# Judging Mutations in a Minibinder for a Bacterial Transcriptional Regulator

One arginine gives this site its character: it closes a run of three arginines, where a loop passes into a strand. The target that carries it is a helix-turn-helix transcriptional regulator from Bacteria, a protein of the kind that typically binds DNA. The binder is a chain of 82 residues with three helices.

Target sequence: MPPVNDSPPETVPLLDLSEVLDALSDETRRRILLRLMGADFCCSSFQDLGPKTRLTYHFARLQHSGLIRVTKSGRRRILSLRGEEVEDRFPGVLRSVLESMTDADAAPTREARPATEI

Starting binder sequence: GKKKDDDDDDDDEDREMLEEGLAYFKEEVKEYKKSKKKDPEALRKLIDIFEVFRWWWRVFFGDDSSEELKELEKLFRELLAD

The predicted pose of the binder on its target:
């Protein structure tokens, strides 16, 4: 049997606006994408966003939608945002969704002020 | 010994995440199998996700013989025969 082609699952046709919007409908997936706007990260870098089991499912949904690319670095999976491809295909969609998110969704230490104020 | 074994921590975490994800995903597929409705679109989404997991396992760990993968293949085969 020949070795398996190591190309990732089909990612070139990005894809269908409905699939992209479906991927964007989940808050955890939006938080993952927001972090990837700044840099590439390995899968374990997202454990603050949820349990490992749920995160793995979210990464698979994002790769299937074409919003992220997953590459090998040693034995780690590195997630990258396909930002330029998405913007070229659907101008403004990803950026507007992510810019609509608030800091409260991402920065719990700032929102730790108790509600016990009289 | 300040940095001689740093790569062990990284490899363990990524592989552990995938293993835990596969185990949890298998339980999701079992729940689908027990459901009364058997929504075909939900099944297609599960299959799509399973194909991503298979690809990750093969490419990053080089081993298609995972027991979790084999059990999932049996579950999907049973579901598709319905």
């Amino acid at each position: 049997m020949p070795p398996v082609n190591d190309s990732p699952p089909e990612t070139v046709p990005l894809l269908d606006l409905s699939e992209v919007l479906d991927a964007l409908s989940d808050e955890t997936r939006r938080r993952i994408l927001l972090r990837l706007m700044g840099a590439d990260f390995c899968c374990s870098s997202f454990q603050d966003l949820g349990p490992k089991t749920r995160l793995t499912y979210h990464f698979a949904r994002l790769q299937h939608s074409g919003l992220i690319r997953v590459t090998k670095s040693g034995r780690r999976r590195i997630l990258s945002l396909r930002g330029e491809e998405v913007e070229d295909r659907f101008p403004g969609v990803l950026r507007s969704v992510l810019e609509s998110m608030t800091d409260a969704d991402a920065a719990p230490t700032r929102e730790a002020r108790p509600a016990t104020e009289i | 010994g300040k940095k001689k074994d740093d790569d062990d921590d990284d490899d363990d975490e990524d592989r552990e995440m995938l293993e835990e994800g596969l185990a949890y995903f298998k339980e999701e597929v079992k729940e689908y199998k027990k459901s009364k409705k058997k929504d075909p679109e939900a099944l297609r989404k599960l299959i799509d996700i399973f194909e991503v997991f298979r690809w990750w396992w093969r490419v990053f760990f080089g081993d298609d013989s995972s027991e979790e993968l084999k059990e999932l293949e049996k579950l999907f085969r049973e579901l598709l025969a319905d």

That arginine is target R77, with R75 and R76 just before it. In the starting model, binder helix 1 turns acids toward them: D10 pairs with R76, D11 with R75 and D14 with R77. Binder helix 2 lays I49, V52 and W56 over a greasier patch around target Y57, F59 and A60, while F60 packs near target V70 and R77.

Everything below, poses and rankings alike, is computed by a model and not measured, so whether any design really binds is unknown. Each mutant is compared with the reference, the best design so far, and replaces it only if it ranks better.

## 1. V52I and L75I

Problem: In helix 2, V52 becomes the slightly larger isoleucine; in helix 3, L75 becomes its isomer isoleucine. Does the mutant overtake the reference?

Solution: It is about as good a predicted binder, and the reference stays. V52 packs on target A60 and H64; I52 keeps both and adds Q63. Residue 75 has no steady target contact before or after. One extra carbon at 52 probably changes too little to matter.

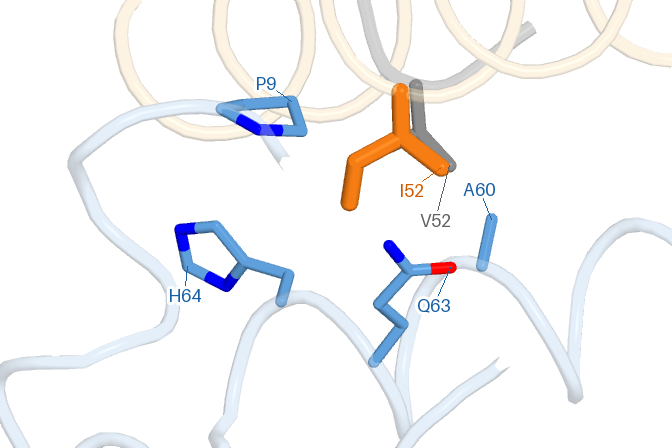
Close-up of V52I with target P9, A60, Q63 and H64; the old side chain is gray, the new one orange and the target's residues blue. Each close-up shows one of several predicted models, with close polar atoms joined by dashes; the text goes by what most predictions agree on, which may be fewer bonds.

## 2. I49M and V52I

Problem: V52I returns, now beside I49M, which swaps a branched side chain in helix 2 for a longer, flexible one. What happens?

Solution: The mutant is a far poorer predicted binder, so the reference stands. I49 packs on target Y57, A60 and R61, but the model settles on no reliable placement for the mutant, so its new contacts can't be read. As V52I is harmless in trial 1, suspicion falls on I49M in this setting, though the pair isn't separated.

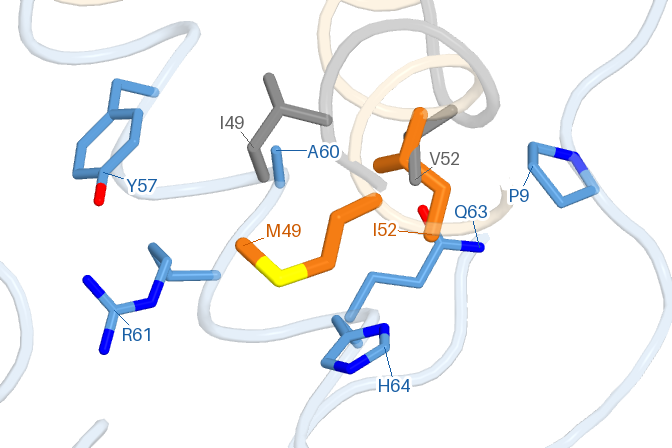
Close-up of V52I and I49M with target Y57, A60, R61 and H64.

## 3. E16N and F60Y

Problem: E16 in helix 1 loses its charge, and F60 near the end of helix 2 gains a hydroxyl. Better or worse?

Solution: This is a poorer predicted binder, and the reference is kept. N16 no longer has the salt bridge that E16 makes with target K52. F60 packs on target V70, T71, K72 and R77; Y60 holds only R77, by packing and a hydrogen bond. The pose also shifts, and D10 and D11 lose their arginine contacts. Lost packing at V70 may be part of the cost.

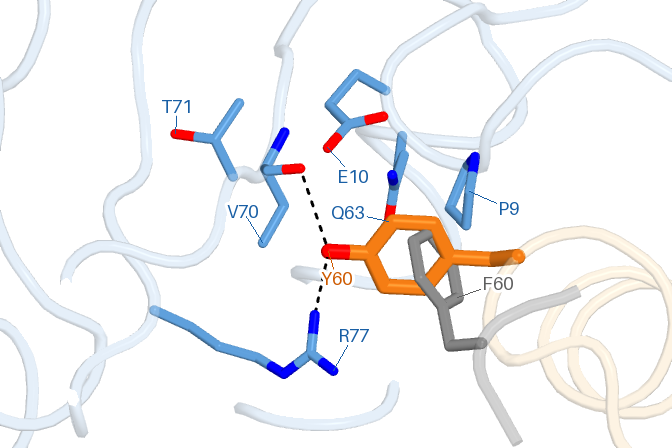
Close-up of F60Y, the old binder laid onto the new pose, with target Q63, V70, T71 and R77.

## 4. M17I and I49E

Problem: M17 in helix 1 becomes a branched isoleucine, while I49 becomes an acid. Can the interface absorb both?

Solution: Predicted binding is far poorer, and the reference does not change. M17 packs on target C43, S44 and K52, and I49 on Y57, A60 and R61; the mutant has no dependable pose to set against them. A charged E49 probably suits the greasy surface of Y57 and A60 badly, but M17I may contribute too.

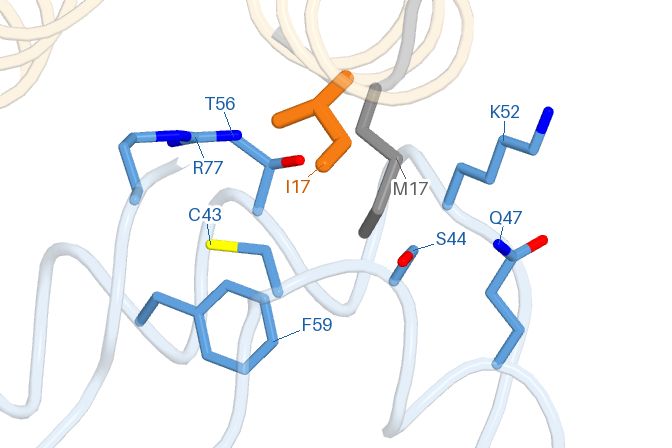
Close-up of M17I, the variant laid onto the earlier design's pose, with target C43, S44, K52 and T56.

## 5. E16Y and F53Y

Problem: Two tyrosines arrive, one replacing E16 in helix 1 and one replacing F53 in helix 2. How does the mutant rank?

Solution: It ranks as a far poorer predicted binder; the reference remains. Y16 lacks the salt bridge to target K52, whereas Y53 still packs on T56 as F53 does. The pose shifts and W56 loses its packing on Q63. These changes look small beside so large a drop, and the contacts don't fully explain it.

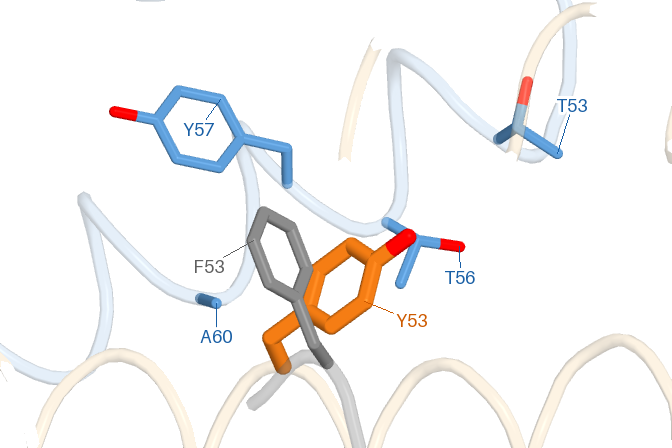
Close-up of F53Y, the old binder laid onto the new pose, with target T53, T56, Y57 and A60.

## 6. E16M and R58K

Problem: E16 is changed again, this time to the uncharged, flexible methionine, and R58 in helix 2 becomes lysine. Does losing the acid matter?

Solution: Hardly: the mutant is a roughly equal predicted binder, and the reference holds its place. M16 has no steady contact, but E13 now forms a salt bridge with target K52, which may make up for the lost one. Residue 58 touches nothing steadily in either version.

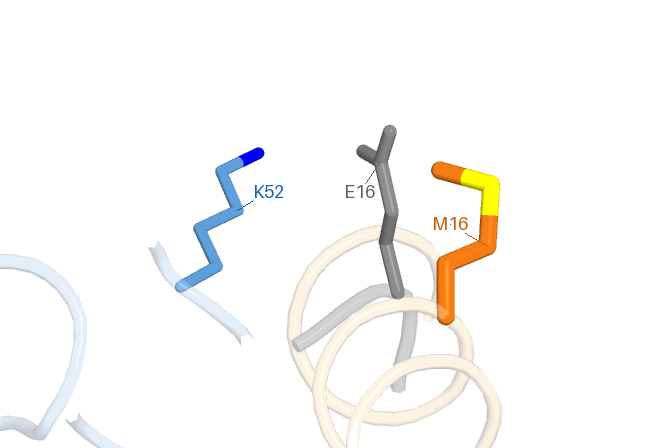
Close-up of E16M with target K52.

## 7. D14W and I49R

Problem: In helix 1, D14 gives way to a bulky tryptophan; in helix 2, I49 gives way to a positively charged arginine. What is the verdict?

Solution: A far poorer predicted binder, so the reference goes on unchanged. D14 pairs with target R77 and packs on R76, and I49 rests on Y57, A60 and R61. No trustworthy pose shows what replaces these contacts. As with glutamate, a charge at 49 is probably unwelcome against Y57 and A60; the share due to W14 is unknown.

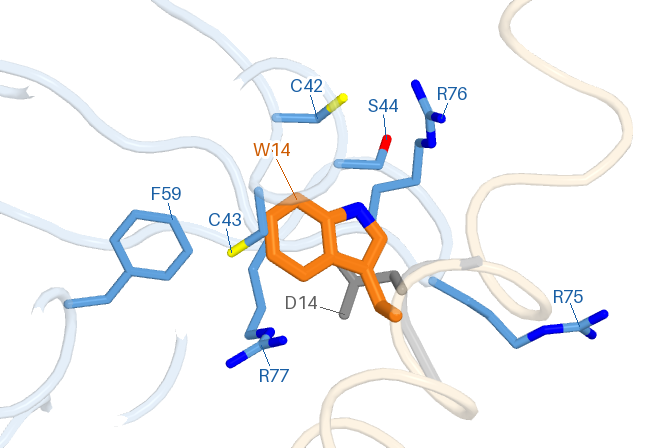
Close-up of D14W, the variant laid onto the earlier design's pose, with target C43, F59, R76 and R77.

## 8. G21T and F60Y

Problem: F60Y comes back with a new partner, G21T, which adds a small branched side chain to helix 1. Does the company change the result?

Solution: The mutant is again a poorer predicted binder, this time by a wide margin, and is not adopted. Residue 21 only grazes the target either way. Y60 gains a hydrogen bond to target Q63 and keeps R77, but loses V70, T71 and K72. The pose shifts: D9 and E20 gain salt bridges, to R75 and K52, while D10 and D11 lose theirs. Both trials of Y60 give up V70, a plausible shared weakness.

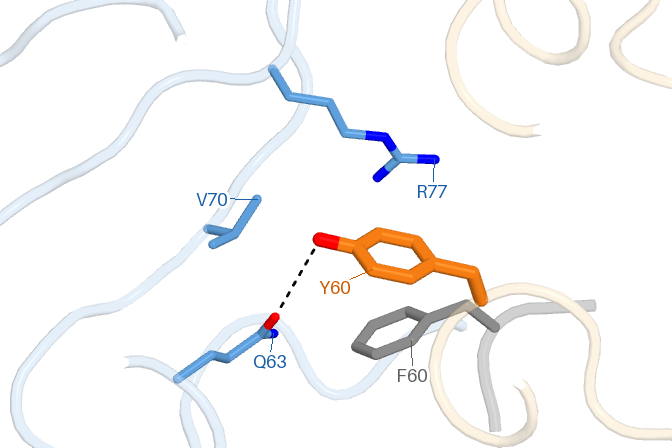
Close-up of F60Y, the old binder laid onto the new pose, with target Q63, V70 and R77.

## 9. E20N and F60Q

Problem: Position 60 now receives glutamine, a polar amide without a ring, and E20 in helix 1 becomes the uncharged asparagine. Does this help?

Solution: Yes, it is a better predicted binder and becomes the reference. E20 merely brushes target K52 and T53, whereas N20 packs on both and on T56. Q60 keeps V70 and hydrogen-bonds to Q63 and R77. Elsewhere the pose shifts: D10 loses R76, while D14 gains a salt bridge with K72. An amide probably suits polar Q63 and R77, but the gain belongs to the pair.

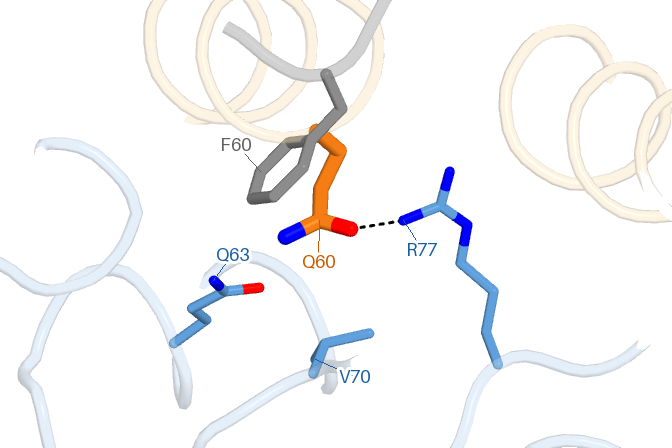
Close-up of F60Q, the old binder laid onto the new pose, with target Q63, V70 and R77.

## 10. D48K and V52I

Problem: Starting from the new reference, D48 in helix 2 reverses its charge to lysine, and V52I is tried once more. Which way does the ranking move?

Solution: Upward: the mutant is a better predicted binder and takes over as the reference. D48 has a salt bridge with target R61; K48 exchanges it for one with E19, though it also lies near the like-charged R61. I52 keeps A60, R61 and H64 and adds Y57. Pairing lysine with acidic E19 is a likely benefit, but the two mutations aren't tested apart.

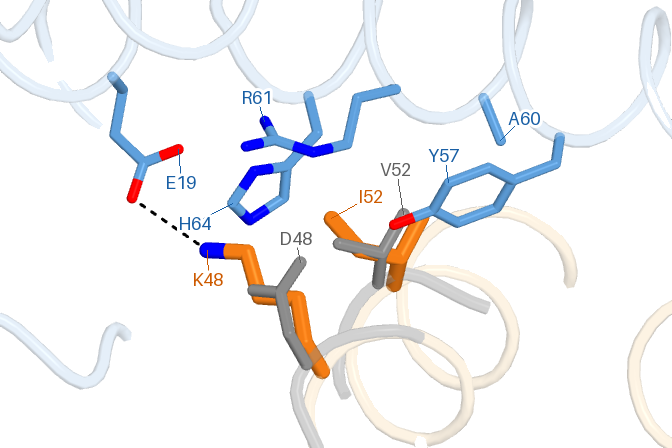
Close-up of V52I and D48K with target E19, Y57, A60, R61 and H64.

## 11. N20Q and Y24I

Problem: In helix 1, N20 is lengthened to glutamine and Y24 trades its aromatic ring for a branched aliphatic chain. Is the mutant an improvement?

Solution: No, it is a far poorer predicted binder, and the reference stays. N20 packs on target K52, T53 and T56, and Y24 on T53, R54 and Y57, but the mutant's own placement is too uncertain to read. Isoleucine, smaller and without a ring, probably covers less of that surface, though N20Q could also be at fault.

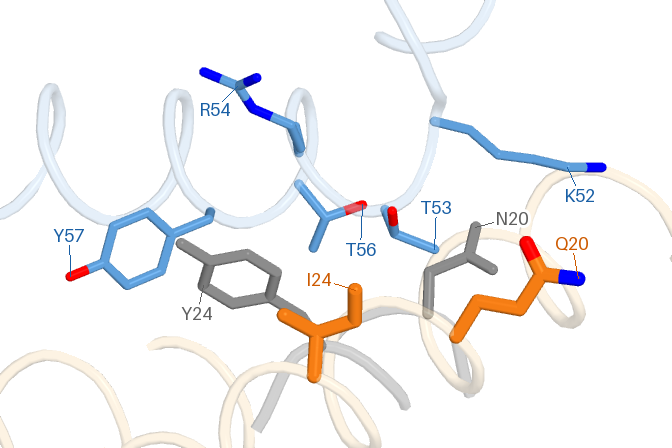
Close-up of Y24I and N20Q with target K52, T53, R54, T56 and Y57.

## 12. I49M and E68A

Problem: I49M reappears in the changed reference, together with E68A, which removes a charge from helix 3. Does it fare as before?

Solution: This time the mutant is a better predicted binder, and it becomes the reference. I49 and M49 both pack on target Y57, and residue 68 has no steady contact either way. E13, M17 and N20 each lose a contact, so the contacts don't explain the gain. I49M evidently depends on its surroundings, and E68A may share the credit.

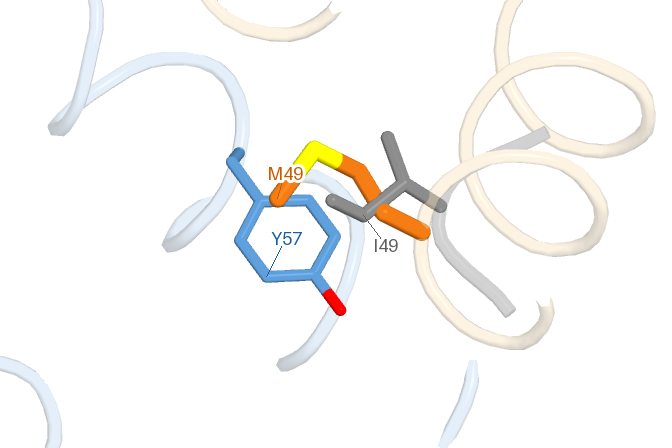
Close-up of I49M with target Y57.

## 13. D9E and D64K

Problem: D9 in helix 1 grows into the longer acid glutamate, and D64 in helix 3 turns positive. Does either register?

Solution: Not visibly; the mutant matches the reference as a predicted binder and isn't carried forward. Neither original residue has a steady target contact. E9 gains none, and K64 merely comes near the like-charged K72, while W55 picks up P13. Changes this far from the main contacts probably have little to act on.

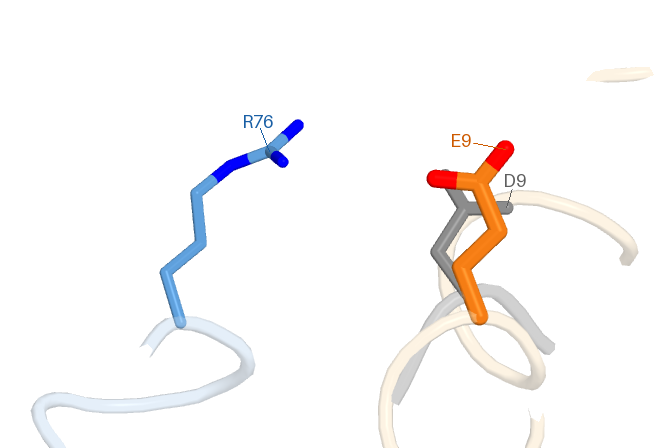
Close-up of D9E with target R76.

## 14. W56F and S66K

Problem: W56 in helix 2 shrinks to phenylalanine, and S66 in helix 3 becomes lysine. How much does the large ring system matter?

Solution: Little, it seems: the mutant is an equally good predicted binder, and the reference is retained. W56 packs on target F59, A60 and Q63 and hydrogen-bonds to Q63. F56 loses that bond and F59 but still covers A60 and Q63, which may be enough. Residue 66 makes no steady contact in either form.

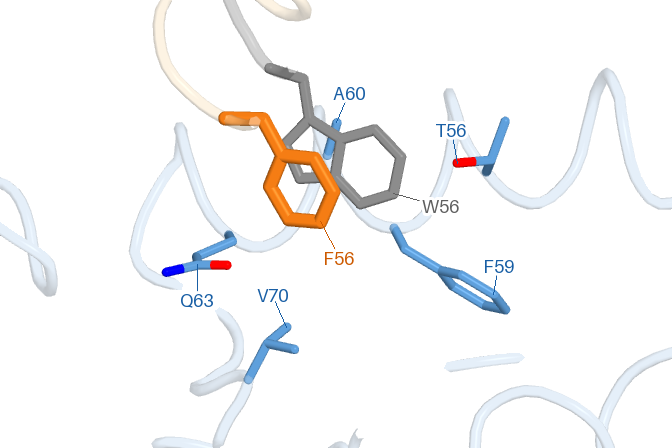
Close-up of W56F with target F59, A60 and Q63.

## 15. D14G and K48R

Problem: D14 in helix 1 is stripped to glycine, while K48 becomes arginine, keeping its positive charge. What follows?

Solution: Predicted binding is about level, so the reference stays. D14 has salt bridges with target K72 and R77; G14 has neither, but D11 now pairs with R77 and packs on K72. R48 keeps E19 and adds D22, while E16 loses K52. Neighbouring acids can apparently stand in for one another here.

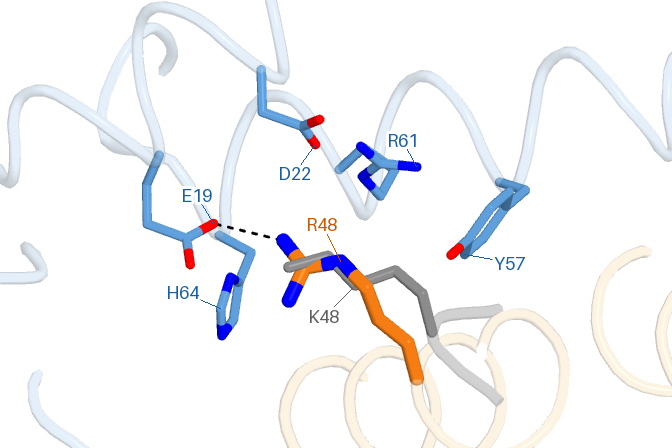
Close-up of K48R with target E19, D22, Y57, R61 and H64.

## 16. I52T and W56F

Problem: W56F is tried again, now with I52T, which puts a smaller, partly polar side chain in helix 2. Can the patch spare both?

Solution: Apparently so, as the mutant is a comparable predicted binder, though it doesn't displace the reference. T52 keeps target Y57, A60 and R61 but drops H64. F56 keeps F59, A60 and Q63 without the hydrogen bond to Q63. Most of the packing survives, which probably explains the small effect.

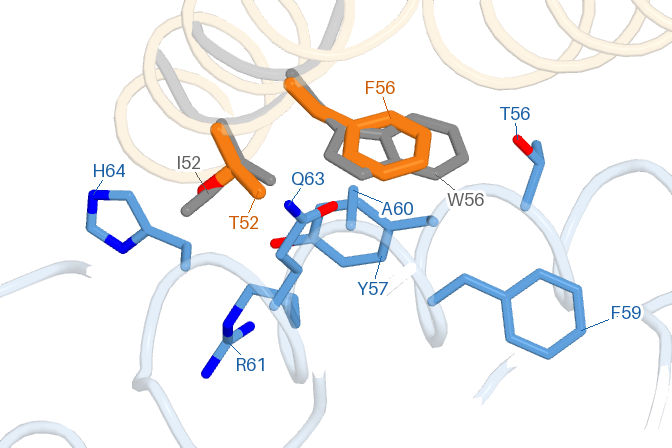
Close-up of W56F and I52T with target Y57, F59, A60, Q63 and H64.

## The final design

The best design overall is the mutant from trial 12, which carries E20N, D48K, I49M, V52I, F60Q and E68A. It is a far better predicted binder than the start, with a confidently modelled interface.

Final binder sequence: GKKKDDDDDDDDEDREMLENGLAYFKEEVKEYKKSKKKDPEALRKLIKMFEIFRWWWRVQFGDDSSEALKELEKLFRELLAD

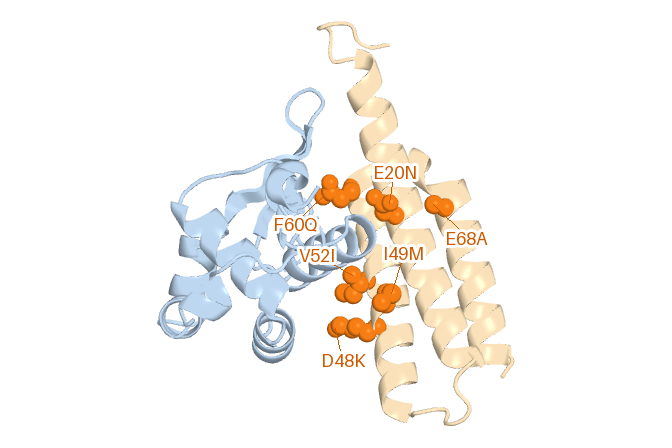
The whole final complex, target pale blue and binder pale orange, with the side chains that differ from the start as orange spheres.

## What this target wants from a binder

The predictions favor a helix 1 rich in acids facing target K52, K72 and R75 to R77. No single acid looks indispensable: E16 and D14 can each be lost without a clear penalty when a neighbour takes over. On the same helix, Y24 and M17 appear worth keeping, although each was replaced only alongside another mutation.

Helix 2 needs an uncharged, greasy side chain at 49, against Y57; both pairs that put a charge there rank far worse. Methionine at 49 does well only in the later background. Position 52 accepts valine, isoleucine or threonine, and 56 accepts either tryptophan or phenylalanine. At 48, a positive charge that can reach E19 is favored, with lysine and arginine about equal.

At 60, glutamine is favored for reaching Q63 and R77 while keeping V70, and tyrosine is best avoided, having ranked lower with both partners. Asparagine at 20 comes with the same gain as Q60, so its own share stays open.